A methionine sits on a helix of the SecY-interacting protein from Pseudaeromonas, offering a flexible, oily side chain among leucines and charged neighbours. Our starting design, a 66-residue minibinder, lays three helices over this site. All structures and effects here come from computer prediction, and none has been confirmed by experiment.

Target sequence: MSDQVVSALSAFFERWLRYQSSRLLPLRVALDPDWVSPCLHGPVVDGQQCWRPTLRQAPGSMANLESALNTRFHPAVAAFYGHWFSQPLQASFKGLSLTLLQPWNEADYERLQENLLAHWLMQRRLKLPESHFLATTRRDDRVISLDNLSGAVQLEQLGVGCVAVLATDLATFLNRLEPLVAPVPGEVGD

Starting binder: MSERLLDSDNFYHLFHYVIDRLKKWWKRNGFILNPFFKFLIKKFIGKDPEFWKELVIKLLKFWSAK

In silico complex, binder last:
């Protein structure tokens, strides 16, 4: 259940890392001393530092967010967002390009939760089924999200709702993801 | 958390803080365009003050629970 999501995500990180390595693409980010992460390692060279997806020492919780919204989230949400720090990961699902979201550091985990809260309230205000974004797509009006009730992974058009079901659960979705090339530092991912 | 924090003066400042905070998060995560933020602005700004009031209230509850 939740451990299946954590395992699938870990396996995807391994595939994604191998893909970047096989293409001789070192993972670097521009140094921002106000925005550090446990993912950073090695020396700073030309204003850049190496990074890799990094397991949290203690899992993050969604309990404060659930309390603020007076609800229970599908357990896949905390499994997905609460175990790792990382940059966003470029991937495709059956030819659909996407950017999988992950928090960069603890402050980013807090800001991610604020945005999940906003998404939840938007869905309620528009009388749409509650969902949690997981990834962005190339269309600026479509995200990939987890349906809170069923746990299905869906293509969601903002303001409309689910326009396609991609997988019955998050672990299945993650196990089917293919890696894509990470952006070069300083490039805007579009 | 006191509802008085959402009087007209406090609401104005909190609203702009919230907008800026949401915008910065999406921008920091590699997007020049923020599809979620862009949609919220297009759909609700100046049209649905009750949505933004609820958002600010819920964010205050979230921040205070920590």
């Amino acid at each position: 259940m939740s451990d299946q999501v954590v395992s699938a995500l870990s396996a995807f990180f391994e595939r994604w890392l191998r893909y970047q390595s096989s293409r001789l693409l070192p993972l670097r980010v521009a140094l921002d001393p106000d925005w550090v992460s446990p993912c950073l390692h090695g020396p700073v060279v030309d204003g850049q530092q190496c990074w890799r997806p990094t397991l949290r020492q203690a899992p993050g919780s969604m309990a404060n967010l659930e309390s603020a919204l007076n609800t229970r989230f599908h357990p896949a949400v905390a499994a997905f967002y609460g175990h790792w720090f990382s940059q966003p990961l470029q991937a495709s699902f059956k030819g659909l390009s996407l950017t999988l979201l992950q928090p960069w550091n603890e402050a980013d985990y807090e800001r991610l939760q604020e945005n999940l809260l906003a998404h939840w309230l938007m869905q309620r205000r528009l009388k749409l089924p509650e969902s949690h974004f997981l990834a962005t797509t190339r269309r600026d009006d479509r995200v990939i999200s987890l349906d809170n009730l069923s746990g299905a992974v869906q293509l969601e058009q903002l303001g409309v709702g689910c326009v396609a079901v991609l997988a019955t659960d998050l672990a299945t979705f993650l196990n089917r993801l293919e890696p894509l090339v990470a952006p070069v530092p300083g490039e805007v991912g579009d | 958390m006191s509802e008085r924090l959402l009087d007209s003066d406090n609401f104005y400042h909190l609203f702009h803080y919230v907008i800026d905070r949401l915008k910065k998060w999406w921008k920091r995560n590699g997007f020049i365009l923020n599809p979620f933020f862009k949609f919220l602005i297009k759909k609700f700004i100046g049209k649905d003050p009750e949505f933004w009031k609820e958002l600010v209230i819920k964010l205050l509850k979230f921040w205070s629970a920590k």

That methionine is the target's Met122. Each mutant is built on, and compared with, the best design so far, called the template. Edited residues belong to the binder, and the residues they contact belong to the target.

We begin with leucine 22 to arginine and asparagine 29 to lysine, and predicted binding is much weaker. The model cannot place the binder reliably. Leu22, on the first helix, packed against Glu114 and Asn115, while Asn29 only grazed the target from a loop, so a long, charged chain at 22 is the likelier problem.

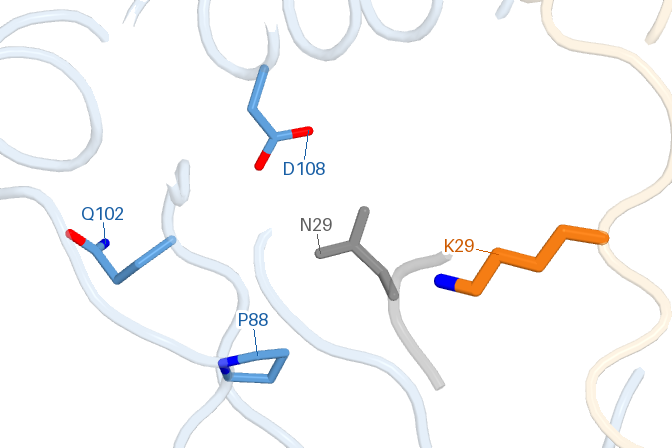
Asparagine 29 to lysine, overlaid on the template pose near Pro88, Gln102 and Asp108, with old side chains gray, new ones orange and target residues blue. Throughout, dashed lines are the polar contacts of just the one model drawn; only those that persist from model to model count as bonds in the text.

Proline 35 to leucine, phenylalanine 39 to asparagine and leucine 55 to lysine make predicted binding far weaker, with no dependable arrangement. Pro35 rested on Asp140. Phe39, on the second helix, covered Met122 and Leu126, and Leu55, on the third, met Ala118 and Leu121. Polar replacements probably suit these greasy surfaces poorly.

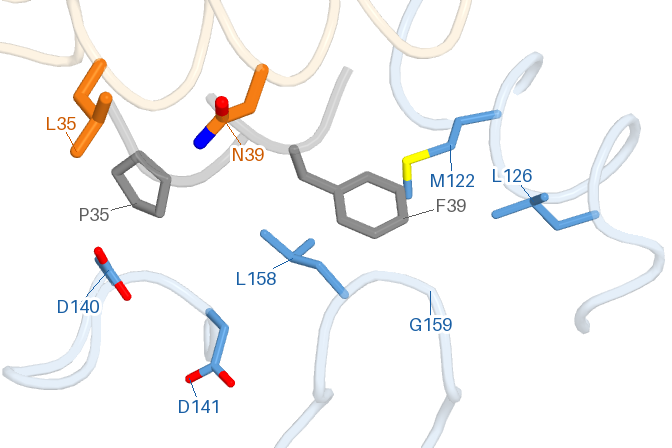
Phenylalanine 39 to asparagine and proline 35 to leucine, overlaid near Met122, Leu126 and Asp140.

With lysine 38 to leucine and leucine 55 to arginine, predicted binding again falls sharply. Leucine cannot keep Lys38's salt bridge to Asp140, and arginine brings charge to a nonpolar contact. Either could explain the uncertain docking.

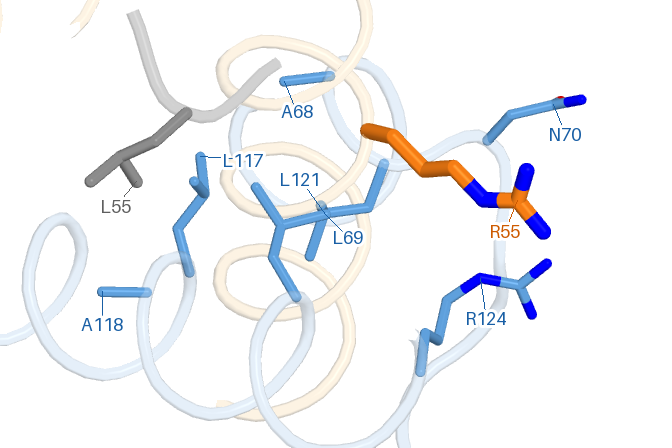
Leucine 55 to arginine, overlaid near Leu117, Ala118 and Leu121.

Aspartate 48 to glutamate plus phenylalanine 62 to glutamine gives much weaker predicted binding and no settled complex. Loop residue Asp48 paired with Arg125, and glutamate at least keeps its charge. The bigger loss is plausibly Phe62's ring, which spread across Asn64, Leu65, Glu110, Gln113 and Glu114.

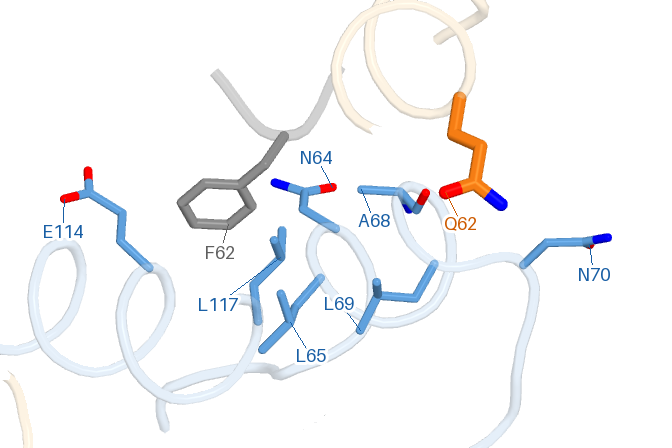
Phenylalanine 62 to glutamine, overlaid near Asn64, Leu65 and Glu114.

Next come histidine 13 to glutamate and asparagine 29 to glutamine, and predicted binding is stronger. Position 13 has no lasting target contact either way, and Gln29 brushes Pro88, Leu101 and Asp108. Binder Arg28 loses an unfavourable approach to Arg111, but Lys38 loses its salt bridge, so the contacts offer no clear explanation. This mutant becomes the template.

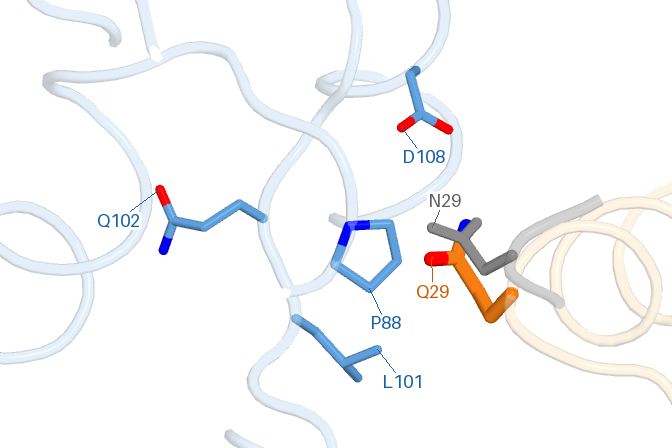
Asparagine 29 to glutamine, beside Pro88, Leu101, Gln102 and Asp108.

Aspartate 48 to proline with alanine 65 to glycine leaves predicted binding far weaker and the binder's position unresolved. Proline cannot pair with Arg125. Glycine gives up the methyl group that touched Asn64 and may loosen the end of the third helix.

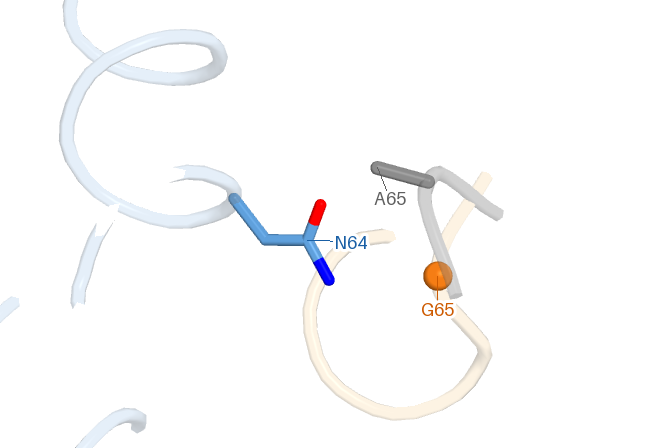
Alanine 65 to glycine, beside Asn64.

Phenylalanine 15 to arginine, tryptophan 25 to phenylalanine and glutamine 29 to lysine together yield stronger predicted binding. Phe25 forgoes tryptophan's hydrogen bond to Asp108 but keeps a ring against Arg111, Leu112, Asn115 and Phe133. Position 15 stays clear of the target, and Lys29 only skims Asp190. Binder Leu22 gains packing on Ala118 and a backbone hydrogen bond to Asn115, so the smaller ring may let the first helix seat better. All three edits enter the template, with the credit undivided.

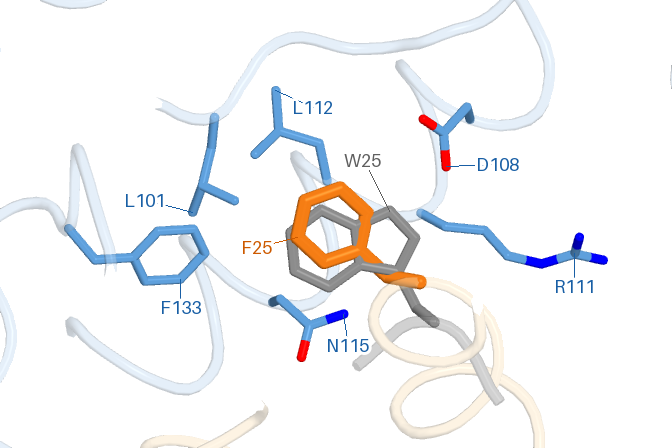
Tryptophan 25 to phenylalanine, among Asp108, Arg111, Leu112, Asn115 and Phe133.

After arginine 21 to asparagine, phenylalanine 36 to tryptophan and leucine 59 to tyrosine, predicted binding is much weaker, with no trustworthy placement. Arg21 formed salt bridges with Glu110 and Glu114 that asparagine cannot supply. Larger rings may also crowd the spots where Phe36 met Ala118, His119 and Met122, and where Leu59 met Glu114 and Leu117.

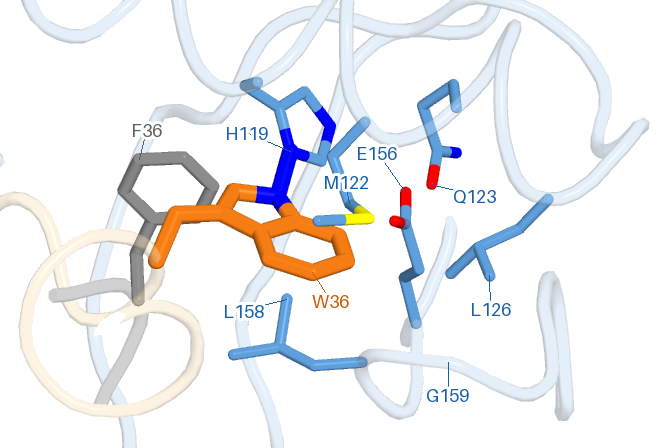
Phenylalanine 36 to tryptophan, near His119, Met122 and Leu158.

Lysine 24 to methionine, glycine 30 to alanine and phenylalanine 39 to glutamine weaken predicted binding greatly. Lys24 lay against the like-charged Arg111, and Gly30 hardly reached the target. The model's failure to settle the complex more likely reflects another polar amide replacing the ring on Met122 and Leu158.

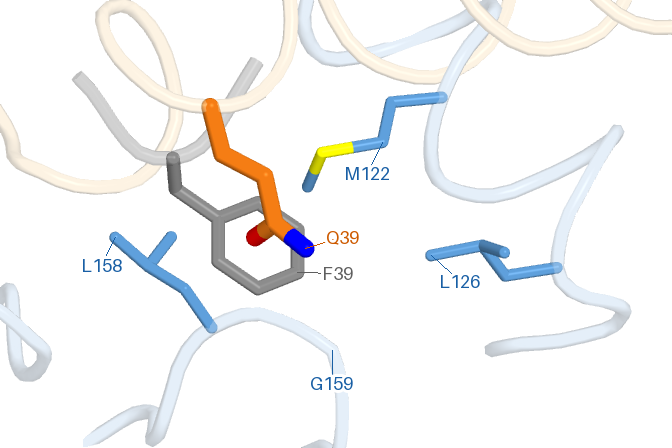
Phenylalanine 39 to glutamine, overlaid near Met122, Leu126, Leu158 and Gly159.

Pair leucine 33 to asparagine with proline 35 to glycine, and predicted binding comes out stronger. Leu33 only brushed Thr136 and Thr137, whereas Asn33 hydrogen-bonds to the backbone of Thr137, Arg138 and Arg139 and packs on Asp140. A small amide is a natural partner for exposed loop backbone. Gly35 surrenders proline's packing but may give the binder's loop room to adjust, and neighbouring Ile32 now lies on Pro88, Thr99 and Thr136. Both edits are carried forward.

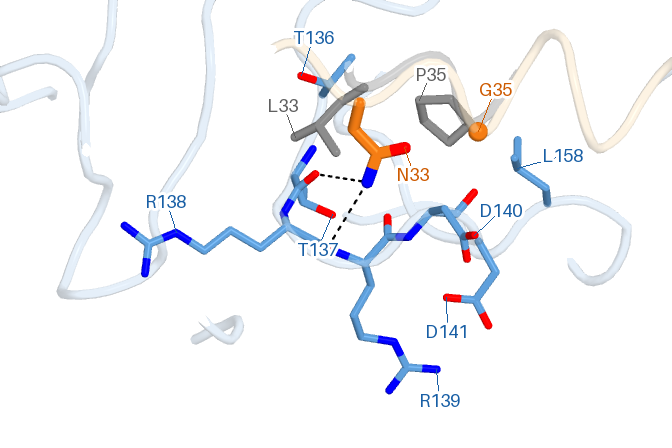
Leucine 33 to asparagine and proline 35 to glycine, along the target stretch from Thr136 to Asp141.

For lysine 43 to phenylalanine with aspartate 48 to proline, predicted binding is far weaker. Phe43 extends lysine's contact with Leu126 to Met122 and Arg125, but Pro48 abandons the Arg125 salt bridge, and binder Phe31 takes over from Ile32 on Pro88 and Thr99. The added packing apparently cannot offset these disruptions.

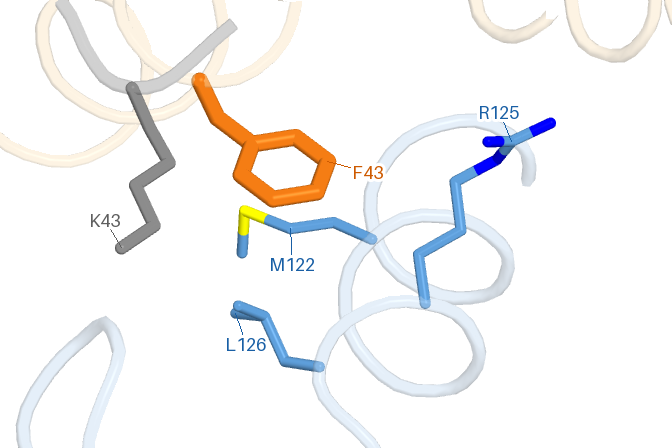
Lysine 43 to phenylalanine, beside Met122, Arg125 and Leu126.

Leucine 22 to methionine and glutamate 54 to methionine bring a steep drop in predicted binding, leaving the docking in doubt. Leu22 fitted against Glu114, Asn115 and Ala118, and Glu54 leaned on Leu121. Methionine is nonpolar too, so leucine's branched shape may matter, though the edit at 54 could be responsible.

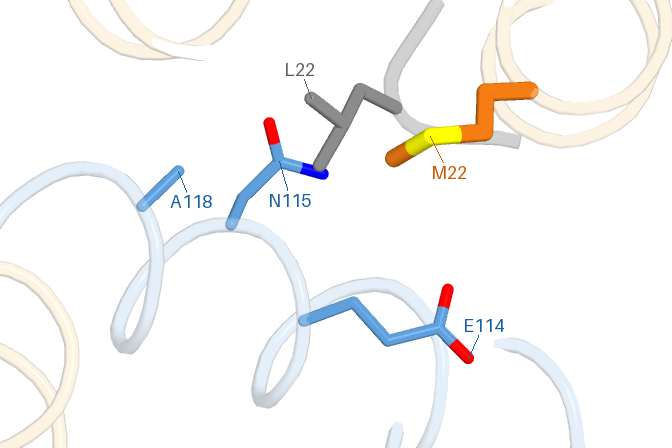
Leucine 22 to methionine, overlaid near Glu114, Asn115 and Ala118.

Asparagine 34 to serine, leucine 40 to methionine and lysine 43 to phenylalanine give weaker predicted binding. Position 34 stays off the target, and Met40 adds Ala118 to leucine's contact with Met122. This time Phe43 finds no stable partner, giving up Leu126, and Ile32 again loses its packing, which may outweigh the gain.

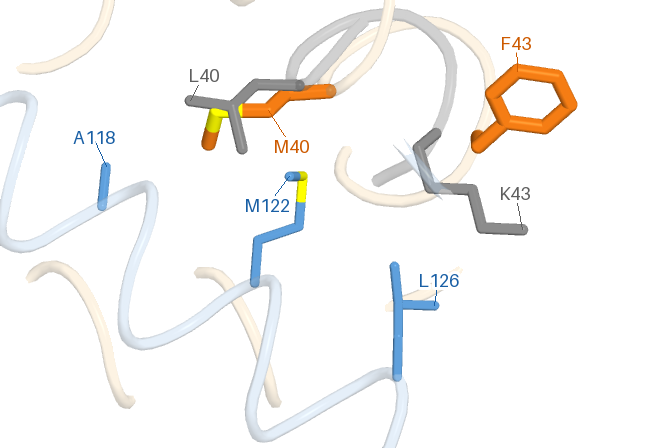
Leucine 40 to methionine and lysine 43 to phenylalanine, near Ala118, Met122 and Leu126.

Combining phenylalanine 36 to isoleucine with leucine 55 to lysine makes predicted binding much weaker, and no convincing complex emerges. Phe36 in the template spans Ala118, His119, Met122, Phe133 and Leu158, probably too wide a reach for isoleucine. Lys55 again puts charge where leucine met Leu121.

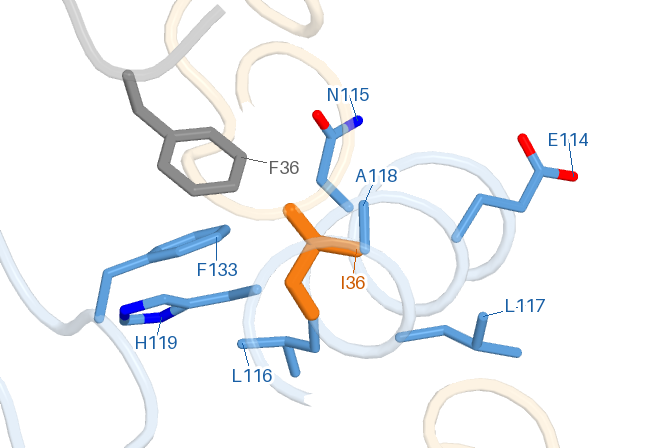
Phenylalanine 36 to isoleucine, overlaid near Ala118, His119 and Phe133.

Phenylalanine 36 to leucine, aspartate 48 to proline and phenylalanine 51 to alanine also weaken predicted binding severely. The ring at 36, the Arg125 salt bridge and Phe51's cover over Leu121, Met122 and Arg125 all go at once, and the binder finds no reliable seat.

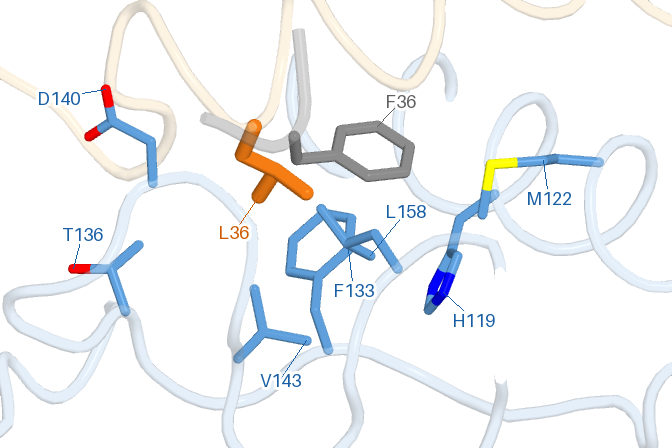
Phenylalanine 36 to leucine, near His119, Met122, Phe133 and Leu158.

With phenylalanine 25 to leucine, lysine 38 to proline and lysine 61 to alanine, predicted binding is far weaker. Leu25 keeps Arg111 and Asn115 but no longer reaches Asp108, Leu112 or Phe133. Pro38 loses the Asp140 salt bridge present in the template and may distort its helix. Ala61 still touches Ala68, making it the least likely cause.

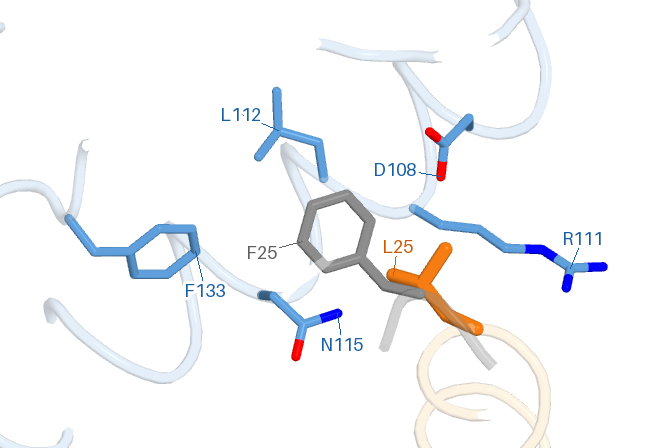
Phenylalanine 25 to leucine, among Asp108, Arg111, Leu112, Asn115 and Phe133.

Leucine 22 to serine alongside lysine 61 to alanine produces much weaker predicted binding and an ill-defined complex. Alanine at 61 kept the Ala68 contact before, so suspicion falls on serine, probably too small and polar to fill leucine's place by Asn115 and Ala118.

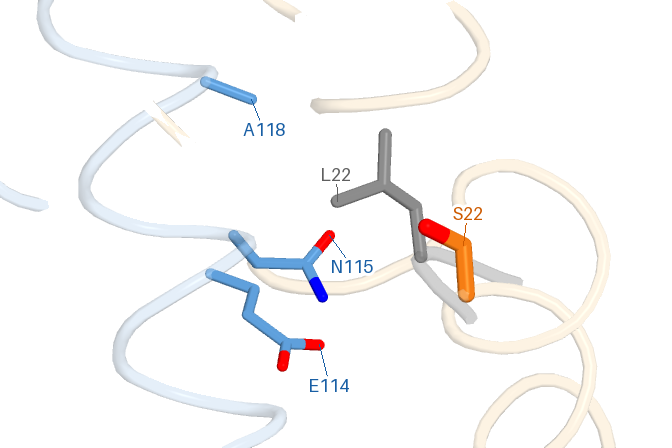
Leucine 22 to serine, overlaid near Glu114, Asn115 and Ala118.

Phenylalanine 36 to leucine and phenylalanine 51 to alanine, now with Asp48 intact, still leave predicted binding far weaker. Shrinking these two residues that pack on Met122 is enough to make the placement unreliable without the proline, although their separate shares remain unknown.

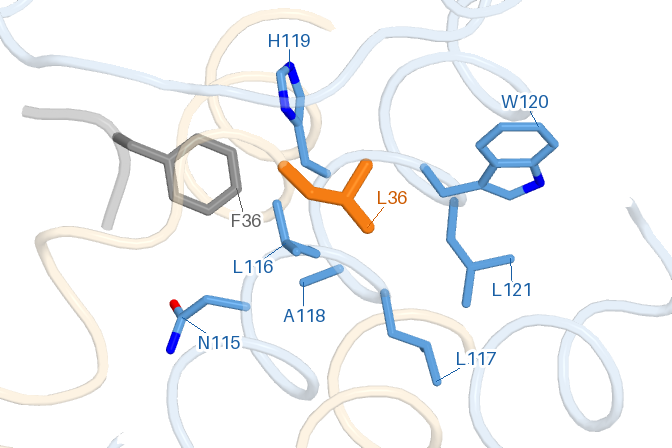
Phenylalanine 36 to leucine, overlaid near Asn115, Ala118 and His119.

The best design overall is the template that gained Asn33 and Gly35, and it also carries Glu13, Arg15, Phe25 and Lys29. Its predicted binding is much stronger than the starting design's, and its interface is modelled with confidence. In this complex, Lys29 packs on Pro88 and forms a salt bridge with Asp108.

Final binder: MSERLLDSDNFYELRHYVIDRLKKFWKRKGFINNGFFKFLIKKFIGKDPEFWKELVIKLLKFWSAK

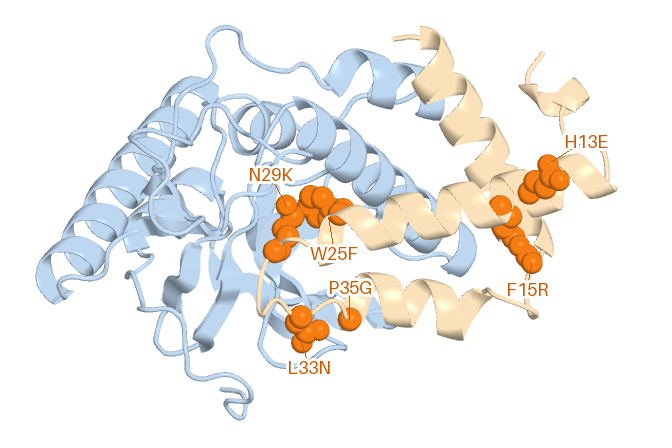
The whole final complex, with the target pale blue, the binder pale orange and side chains that differ from the start as orange spheres.

For this target, the predictions favor a nonpolar core around its Met122 and Ala118, built from binder phenylalanines at 36, 39 and 51 and leucine at 55. They also favor leucine at 22 against Asn115, and rings at 25 and 62, with phenylalanine at 25 reaching Phe133. In the binder's loop, the preferred combination is Asn33 facing the target's backbone, glycine at 35 and Ile32 resting on Pro88 and Thr99. Complementary charges line the rim: binder Arg21 with Glu110 and Glu114, Lys38 with Asp140, and Asp48 with Arg125.

Because the edits came in groups, single-position lessons are inferences. Still, the predictions argue against charged or polar side chains at 22, 39, 55 and 62, resizing the ring at 36, dropping the rings at 25 or 51, and proline at 38 or 48.